Designing a minibinder against bacterial cysteinyl-tRNA synthetase

The binder covers a largely helical surface of bacterial cysteinyl-tRNA synthetase, where nonpolar side chains lie among arginines and lysines. It has 84 residues and meets this surface with two helices. All structures here are computed, so read every change in binding as a prediction, not a measurement.

Target sequence: MKNKIIEGQLTFSFTEPNATKYDEWSFYRNQFNAVCGGTKAVDLLYLEQQNFWLIEIKDYRQHTRTKTIDLADEIALKVRDTLAGLVAAQVNANEQIERDFAKEALKKKRIRVVLHLEQPIHTSRLFPRAINPADVKLKLRQKVRAIDTHPLVVDQKNKMLWSVT

Starting binder: GDRDERRRRRRRRNNNRIADILKEMGEELDQLGARVAADDDLDDEAIPDELQELIERYQRKVIDVAREARREERRDDRRDRRRR

The two are predicted to dock like this:
Amino acid sequence: MKNKIIEGQLTFSFTEPNATKYDEWSFYRNQFNAVCGGTKAVDLLYLEQQNFWLIEIKDYRQHTRTKTIDLADEIALKVRDTLAGLVAAQVNANEQIERDFAKEALKKKRIRVVLHLEQPIHTSRLFPRAINPADVKLKLRQKVRAIDTHPLVVDQKNKMLWSVT
Amino acid sequence: GDRDERRRRRRRRNNNRIADILKEMGEELDQLGARVAADDDLDDEAIPDELQELIERYQRKVIDVAREARREERRDDRRDRRRR
Repeated sequence: MKNKIIEGQLTFSFTEPNATKYDEWSFYRNQFNAVCGGTKAVDLLYLEQQNFWLIEIKDYRQHTRTKTIDLADEIALKVRDTLAGLVAAQVNANEQIERDFAKEALKKKRIRVVLHLEQPIHTSRLFPRAINPADVKLKLRQKVRAIDTHPLVVDQKNKMLWSVT
Repeated sequence: GDRDERRRRRRRRNNNRIADILKEMGEELDQLGARVAADDDLDDEAIPDELQELIERYQRKVIDVAREARREERRDDRRDRRRR
């Protein structure tokens, strides 16, 4: 697994070399998504000593959100489907590295949910309404409370266990 | 042929079983989330234990599907050998 991951225009730099792009797993693309049809996935998974982090990335600096589903609902569904996917992957993934990662992830004491949200500084006709991170966080907390009672909505300015450039 | 049809049926059946298990897991996660949301004074330490137990239960269900799939494969292999 890796300690640096590029997602679009963002580079995530982790202190531990134990991060992966789950939506690029052979299991997800070739086994799980085909089996269950339309399953969702978070972008990044990261393991450190105490926590298993699920990280979804939304970067609206260049393109507005076009999906009609509520953002918090979308994230919650991706988190749920990812956990279900890891339960299957620990046994059924063809790649040993994916099986081993799934097993280790599901043993962590805490599961943490993060929305990494980048937005333009100013609203405009192209971006007529800024997403309020506090509103999204409140909704997300309600929807993922069984998994993480304190989900985070952050951007590059927030200090995390990783840096984003 | 007949062998290919059995393999396709077995694969489809196992895929359906896995899909059913994961749909059930999703429903239980939603139910757990509803219980947690309804309890304003819920102990944060109790939530990870309940989630852990849920995850372990579904891990065992998936393992059982894999175990049964191996038994079915051995039965088909014996059938194919007898017909040669």

The binder's first helix sets Leu22 and Met25 against a patch around target Ala84 and reaches along to target Arg145. Its second helix covers target Gln90, Val91, Leu106 and Ile147. Each candidate mutates the best design so far, initially the starting binder, and only predicted improvements are carried forward.

1. In the second helix, binder Ile55 rests on target Leu106, and Ala66 grazes target Val91 and Asn92. What would you expect from Ile55Val with Ala66Ser? Result: Expect roughly unchanged binding. Valine keeps the Leu106 contact, and serine hydrogen-bonds to target Asn92 without evident net benefit.

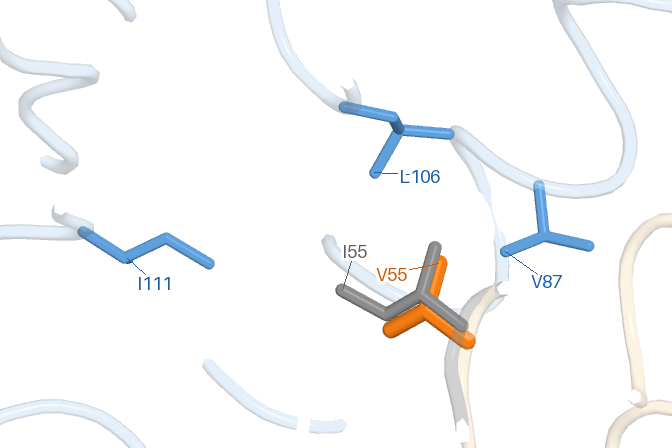
Ile55Val is shown with target Val87, Leu106 and Ile111, the old side chain in gray, the new in orange and target residues in blue. Each close-up shows one of several predicted models, with close polar atoms joined by dashes; some don't hold up in repeat predictions, and the text doesn't count them.

2. Binder Leu32, in the first helix, touches target Ala146, while Leu51, in the second, meets target Ile111 and Ile147. How does a candidate with Leu32Glu and Leu51Tyr compare with the best design so far? Result: It is predicted to bind far more weakly. No reliable bound arrangement emerges. A charge and a bulky polar ring may suit these nonpolar contacts poorly, though their effects cannot be separated.

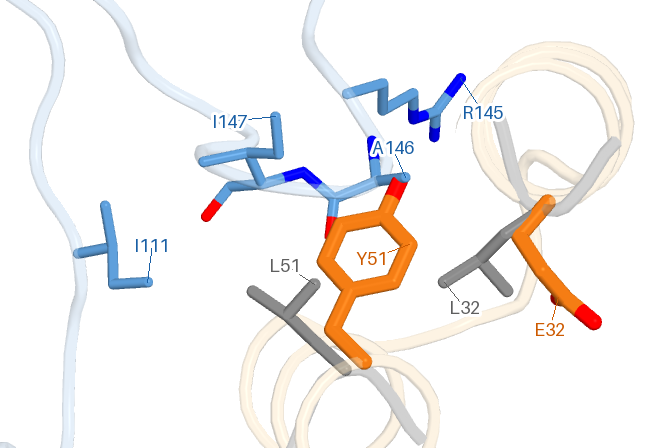
Leu51Tyr and Leu32Glu are overlaid on the earlier pose, beside target Ile111, Arg145, Ala146 and Ile147.

3. Would Ile55Lys, replacing the side chain against target Leu106, be a gain or a loss? Result: Neither one, by prediction. Lysine hydrogen-bonds to the backbone of target Leu106 and Lys108, perhaps making up for the lost nonpolar contact.

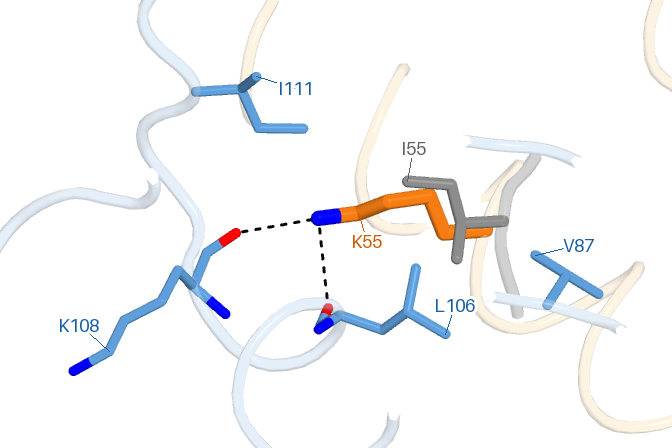
Ile55Lys appears with target Val87, Leu106, Lys108 and Ile111.

4. Binder Gln52, in the second helix, only brushes target Leu106 and Lys108. Does Gln52Met help or hurt? Result: It hurts predicted binding. Methionine merely skims Leu106, so it probably gives up a polar group without becoming usefully buried.

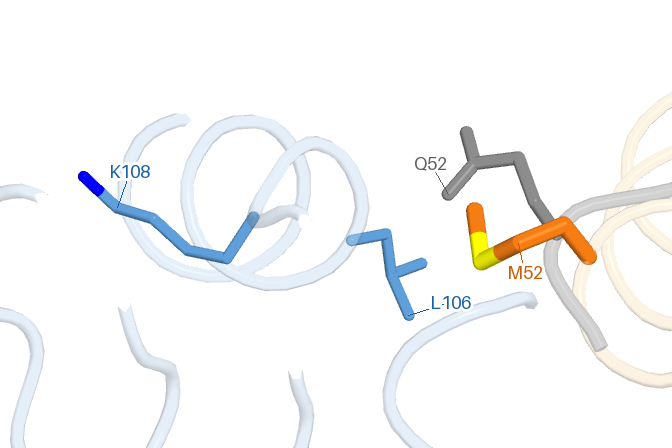
Gln52Met appears with target Leu106 and Lys108.

5. Binder Asp30 forms a salt bridge with target Arg80, and Gln59 lies against target Val87 and Gln90, hydrogen-bonding to the latter. What follows from Asp30Glu with Gln59Asn? Result: Decline, predicted to be large. The binder cannot be placed with confidence. Both mutations preserve chemistry but alter length, suggesting that reach matters at one or both positions.

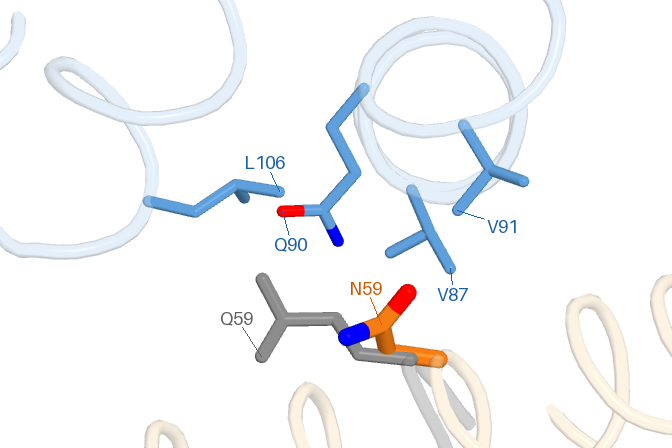
Gln59Asn appears with target Val87, Gln90, Val91 and Leu106.

6. Binder Met25 sits on target Leu83, Ala84 and Val87. Should Met25Phe be kept? Result: Yes; it boosts predicted binding and is carried forward. Phenylalanine covers the same residues, and its rigid, nonpolar ring plausibly fills the patch better. Binder Leu22 now reaches target Val87, although binder Leu29 leaves target Arg80.

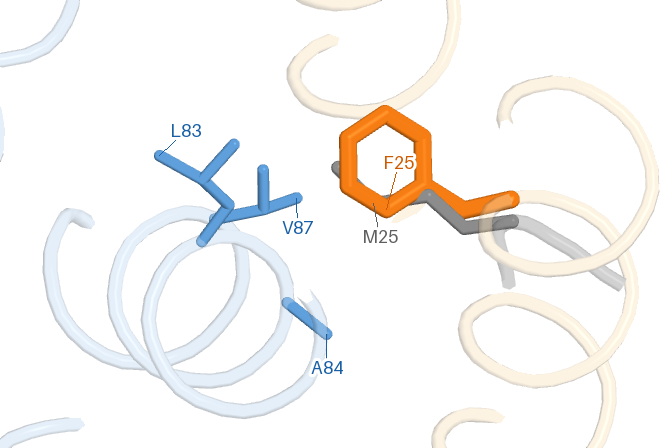
Met25Phe appears with target Leu83, Ala84 and Val87.

7. Binder Ala19, in the first helix, touches target Val35. What would you expect from Ala19Gly? Result: Expect weaker binding. Glycine makes only glancing contact with target Val35 and Cys36. Removing the methyl group likely costs both packing and helix stability.

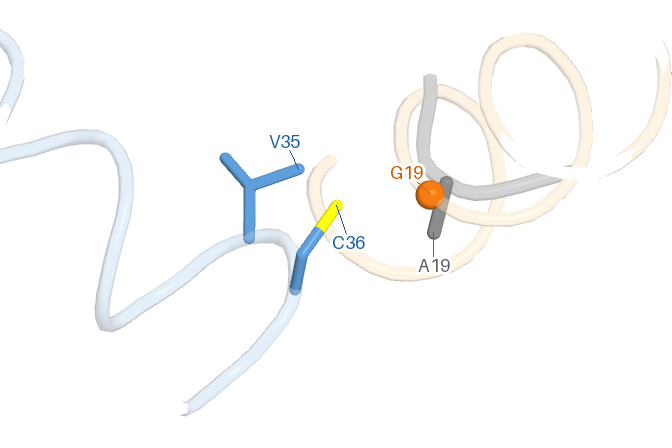
Ala19Gly appears with target Val35 and Cys36.

8. Binder Leu51 rests on target Ile147, and Ile63, farther along the second helix, grazes target Gln90 and Val91. How does Leu51Met with Ile63Met compare with the best design so far? Result: Its computed binding is far weaker. The methionines contact target Ile147 and Val91, respectively, and binder Asp44 gains a salt bridge to target Arg145. These contacts do not explain the drop.

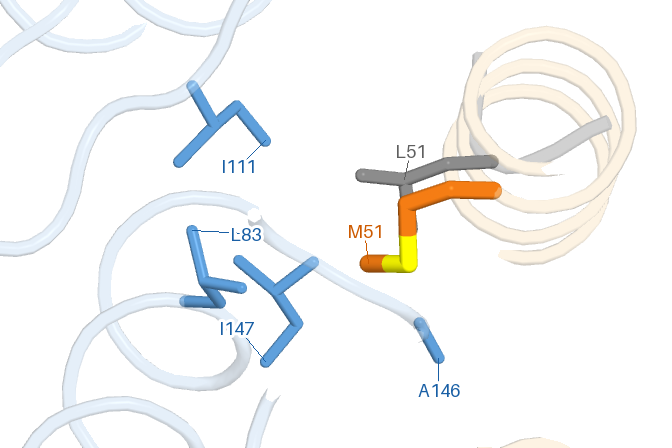
Leu51Met appears with target Leu83, Ile111, Ala146 and Ile147.

9. Binder Ile18, in the first helix, leans on target Val35. Would Ile18Tyr be a gain or a loss? Result: A large predicted loss. Tyrosine hydrogen-bonds to target Asn92 instead, while binder Leu22 and Phe25 lose target Val87. The larger ring may shift the helix out of its snug fit.

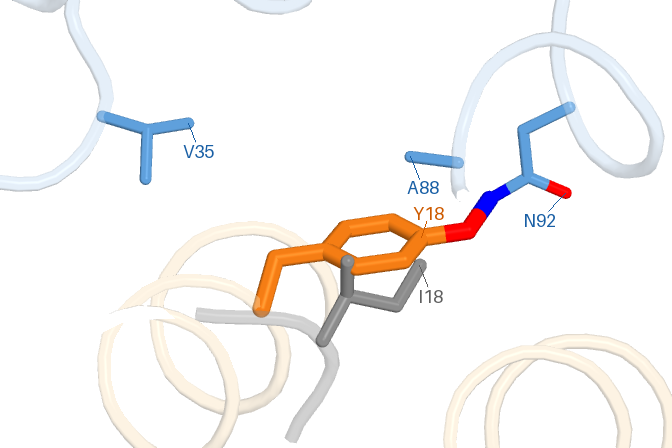
Ile18Tyr appears with target Val35, Ala88 and Asn92.

10. Binder Leu51 contacts target Ile147, and Ala66 just reaches target Val91. Does Leu51Ile with Ala66Asn help or hurt? Result: It hurts modelled binding. Asparagine hydrogen-bonds to target Asn92, but isoleucine only brushes target Ala146 and Ile147. Looser packing may outweigh the new bond, though neither mutation is tested alone.

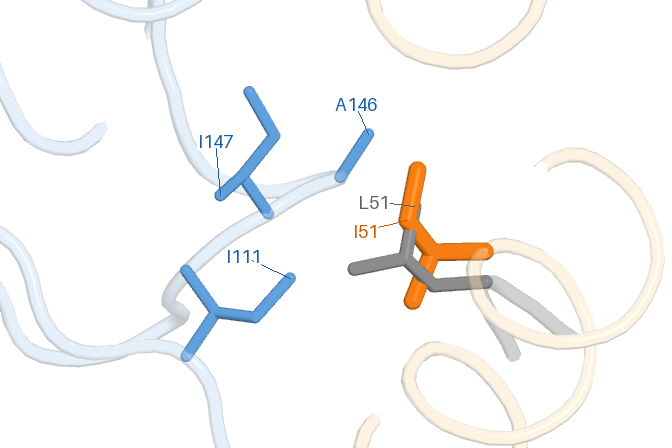
Leu51Ile appears with target Ile111, Ala146 and Ile147.

11. Binder Asn15 touches target Val35, and Ile55 touches target Leu106. What verdict describes the effect of Asn15Arg with Ile55Leu? Result: Decline, and a steep one by prediction. Arginine finds no lasting partner, while leucine retains Leu106. Binder Leu22 and Phe25 lose target Val87, suggesting that the pair disturbs the central packing.

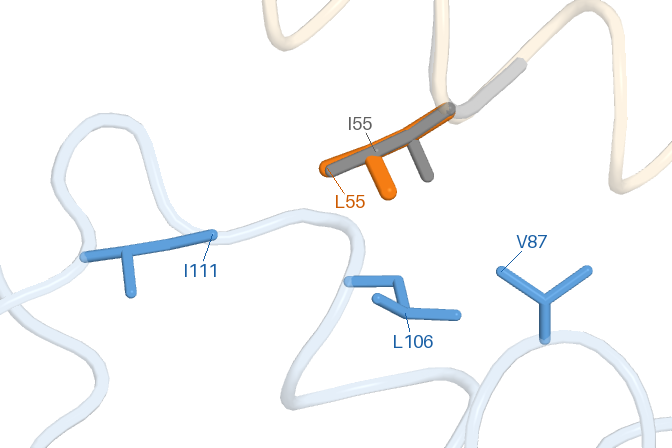
Ile55Leu appears with target Val87, Leu106 and Ile111.

12. Binder Phe25 covers target Leu83, Ala84 and Val87. Should Phe25Tyr be kept? Result: No; it severely undermines predicted binding. No dependable complex is found. The only addition is a hydroxyl group, which probably lacks room or a hydrogen-bond partner in this nonpolar patch.

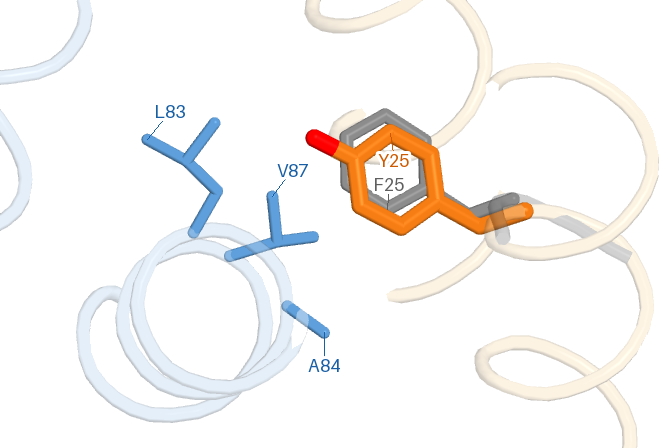
Phe25Tyr appears with target Leu83, Ala84 and Val87.

13. Early in the binder's second helix, Ala46 has no persistent target contact and Pro48 skims target Lys109 and Arg110. What would you expect from Ala46Gln with Pro48Asn? Result: Expect stronger binding; both mutations are carried forward. Asparagine hydrogen-bonds to the Lys109 backbone and lies against Arg110, while glutamine stays unengaged. Binder Asp44 gains hydrogen bonds to target Thr149 and His150, and binder Gln52 to the backbone of target Lys108. This polar network may explain the pair's benefit.

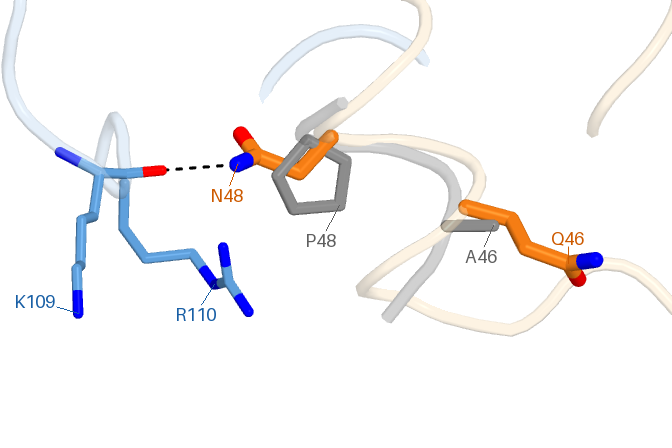
Pro48Asn and Ala46Gln appear with target Lys109 and Arg110.

14. Binder Leu32 meets target Ala146, and Ile55 meets target Leu106. How does Leu32Phe with Ile55Val compare with the best design so far? Result: It is predicted to bind far more weakly. Both contacts persist, but binder Ile18 and Ala19 lose target Val35. Ile55Val is tolerated in candidate 1, so the bulky ring may be tilting the first helix, though this remains an inference.

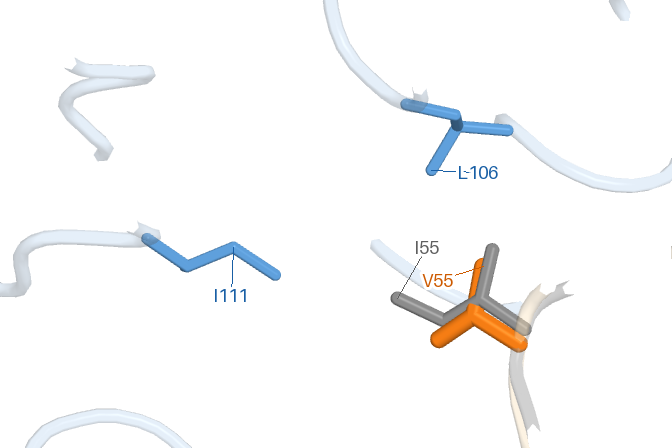
Ile55Val appears with target Leu106 and Ile111.

15. Binder Gln52 hydrogen-bonds to the backbone of target Lys108, while binder Leu54 makes no stable target contact. Would Gln52His with Leu54Ile be a gain or a loss? Result: A predicted gain, and both are carried forward. Histidine keeps the bond, isoleucine remains unengaged, and binder Gln59 gains a backbone hydrogen bond with target Gln90. The pair may seat the second helix better.

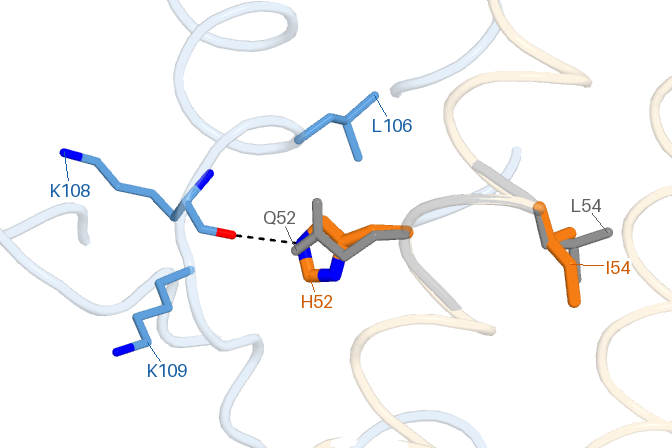
Gln52His and Leu54Ile appear with target Leu106, Lys108 and Lys109.

16. Binder Phe25 lies on target Leu83, Ala84 and Val87, and Asp30 pairs with target Arg80. Does Phe25Glu with Asp30Ser help or hurt? Result: It hurts predicted binding greatly. Glutamate scarcely reaches Ala84 and Val87, and serine only grazes Arg80. Losing nonpolar packing and a salt bridge together is the likely cause.

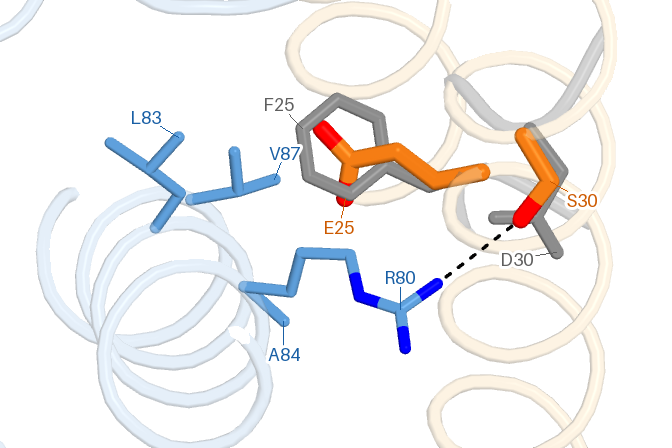
Phe25Glu and Asp30Ser appear with target Arg80, Leu83, Ala84 and Val87.

17. Binder Ile63 now rests against target Val91. What is the binding consequence of Ile63Glu? Result: None, or close to it, by prediction. Glutamate still contacts Val91, perhaps through its methylene groups while its charge faces water.

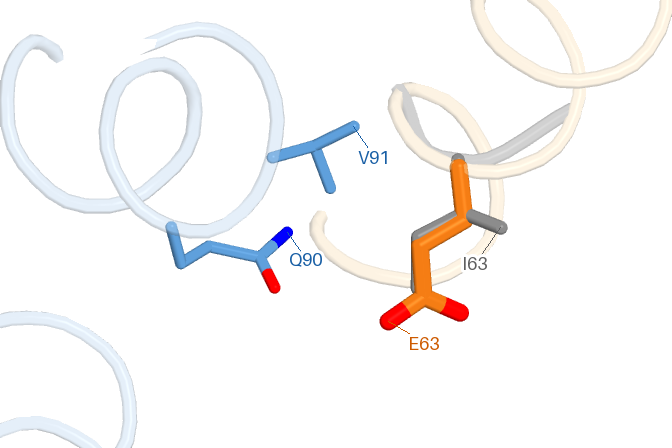
Ile63Glu appears with target Gln90 and Val91.

The best design overall is candidate 15, which carries Met25Phe, Ala46Gln, Pro48Asn, Gln52His and Leu54Ile. It is predicted to bind far better than the starting binder, with a confidently modelled interface.

Final binder: GDRDERRRRRRRRNNNRIADILKEFGEELDQLGARVAADDDLDDEQINDELHEIIERYQRKVIDVAREARREERRDDRRDRRRR

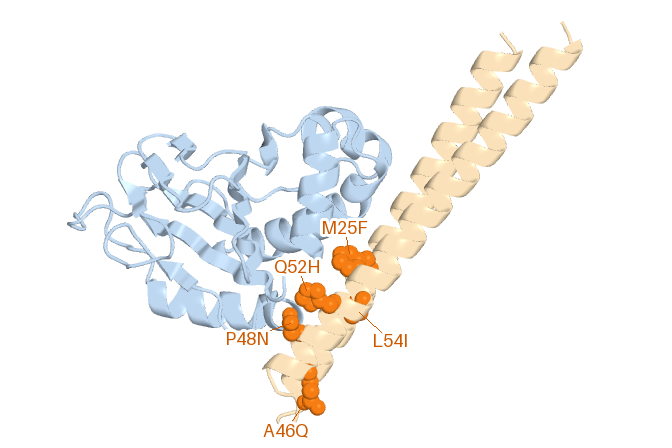
The final complex shows the target in pale blue and the binder in pale orange, with side chains that differ from the start as orange spheres.

The predictions favor a nonpolar center, with binder Phe25 and Leu22 over target Ala84 and Val87. At binder position 25, phenylalanine outperforms methionine, while tyrosine fares far worse. Around that center, they favor keeping binder Ile18 and Ala19 near target Val35. Paired mutations suggest, less firmly, keeping binder Leu32 and Leu51 on target Ala146 and Ile147, binder Asp30 on target Arg80, and binder Gln59 on target Gln90.

Along the target loop at Lys108 and Lys109, the favored designs offer polar side chains that bond to the backbone, binder Asn48 and His52, although each arrives with a companion mutation. Binder positions 55 and 63 tolerate lysine and glutamate, respectively. The predictions argue against polar groups at the center, extra bulk at binder position 18, glycine at 19 and methionine at 52, and against trading established nonpolar packing for a new hydrogen bond.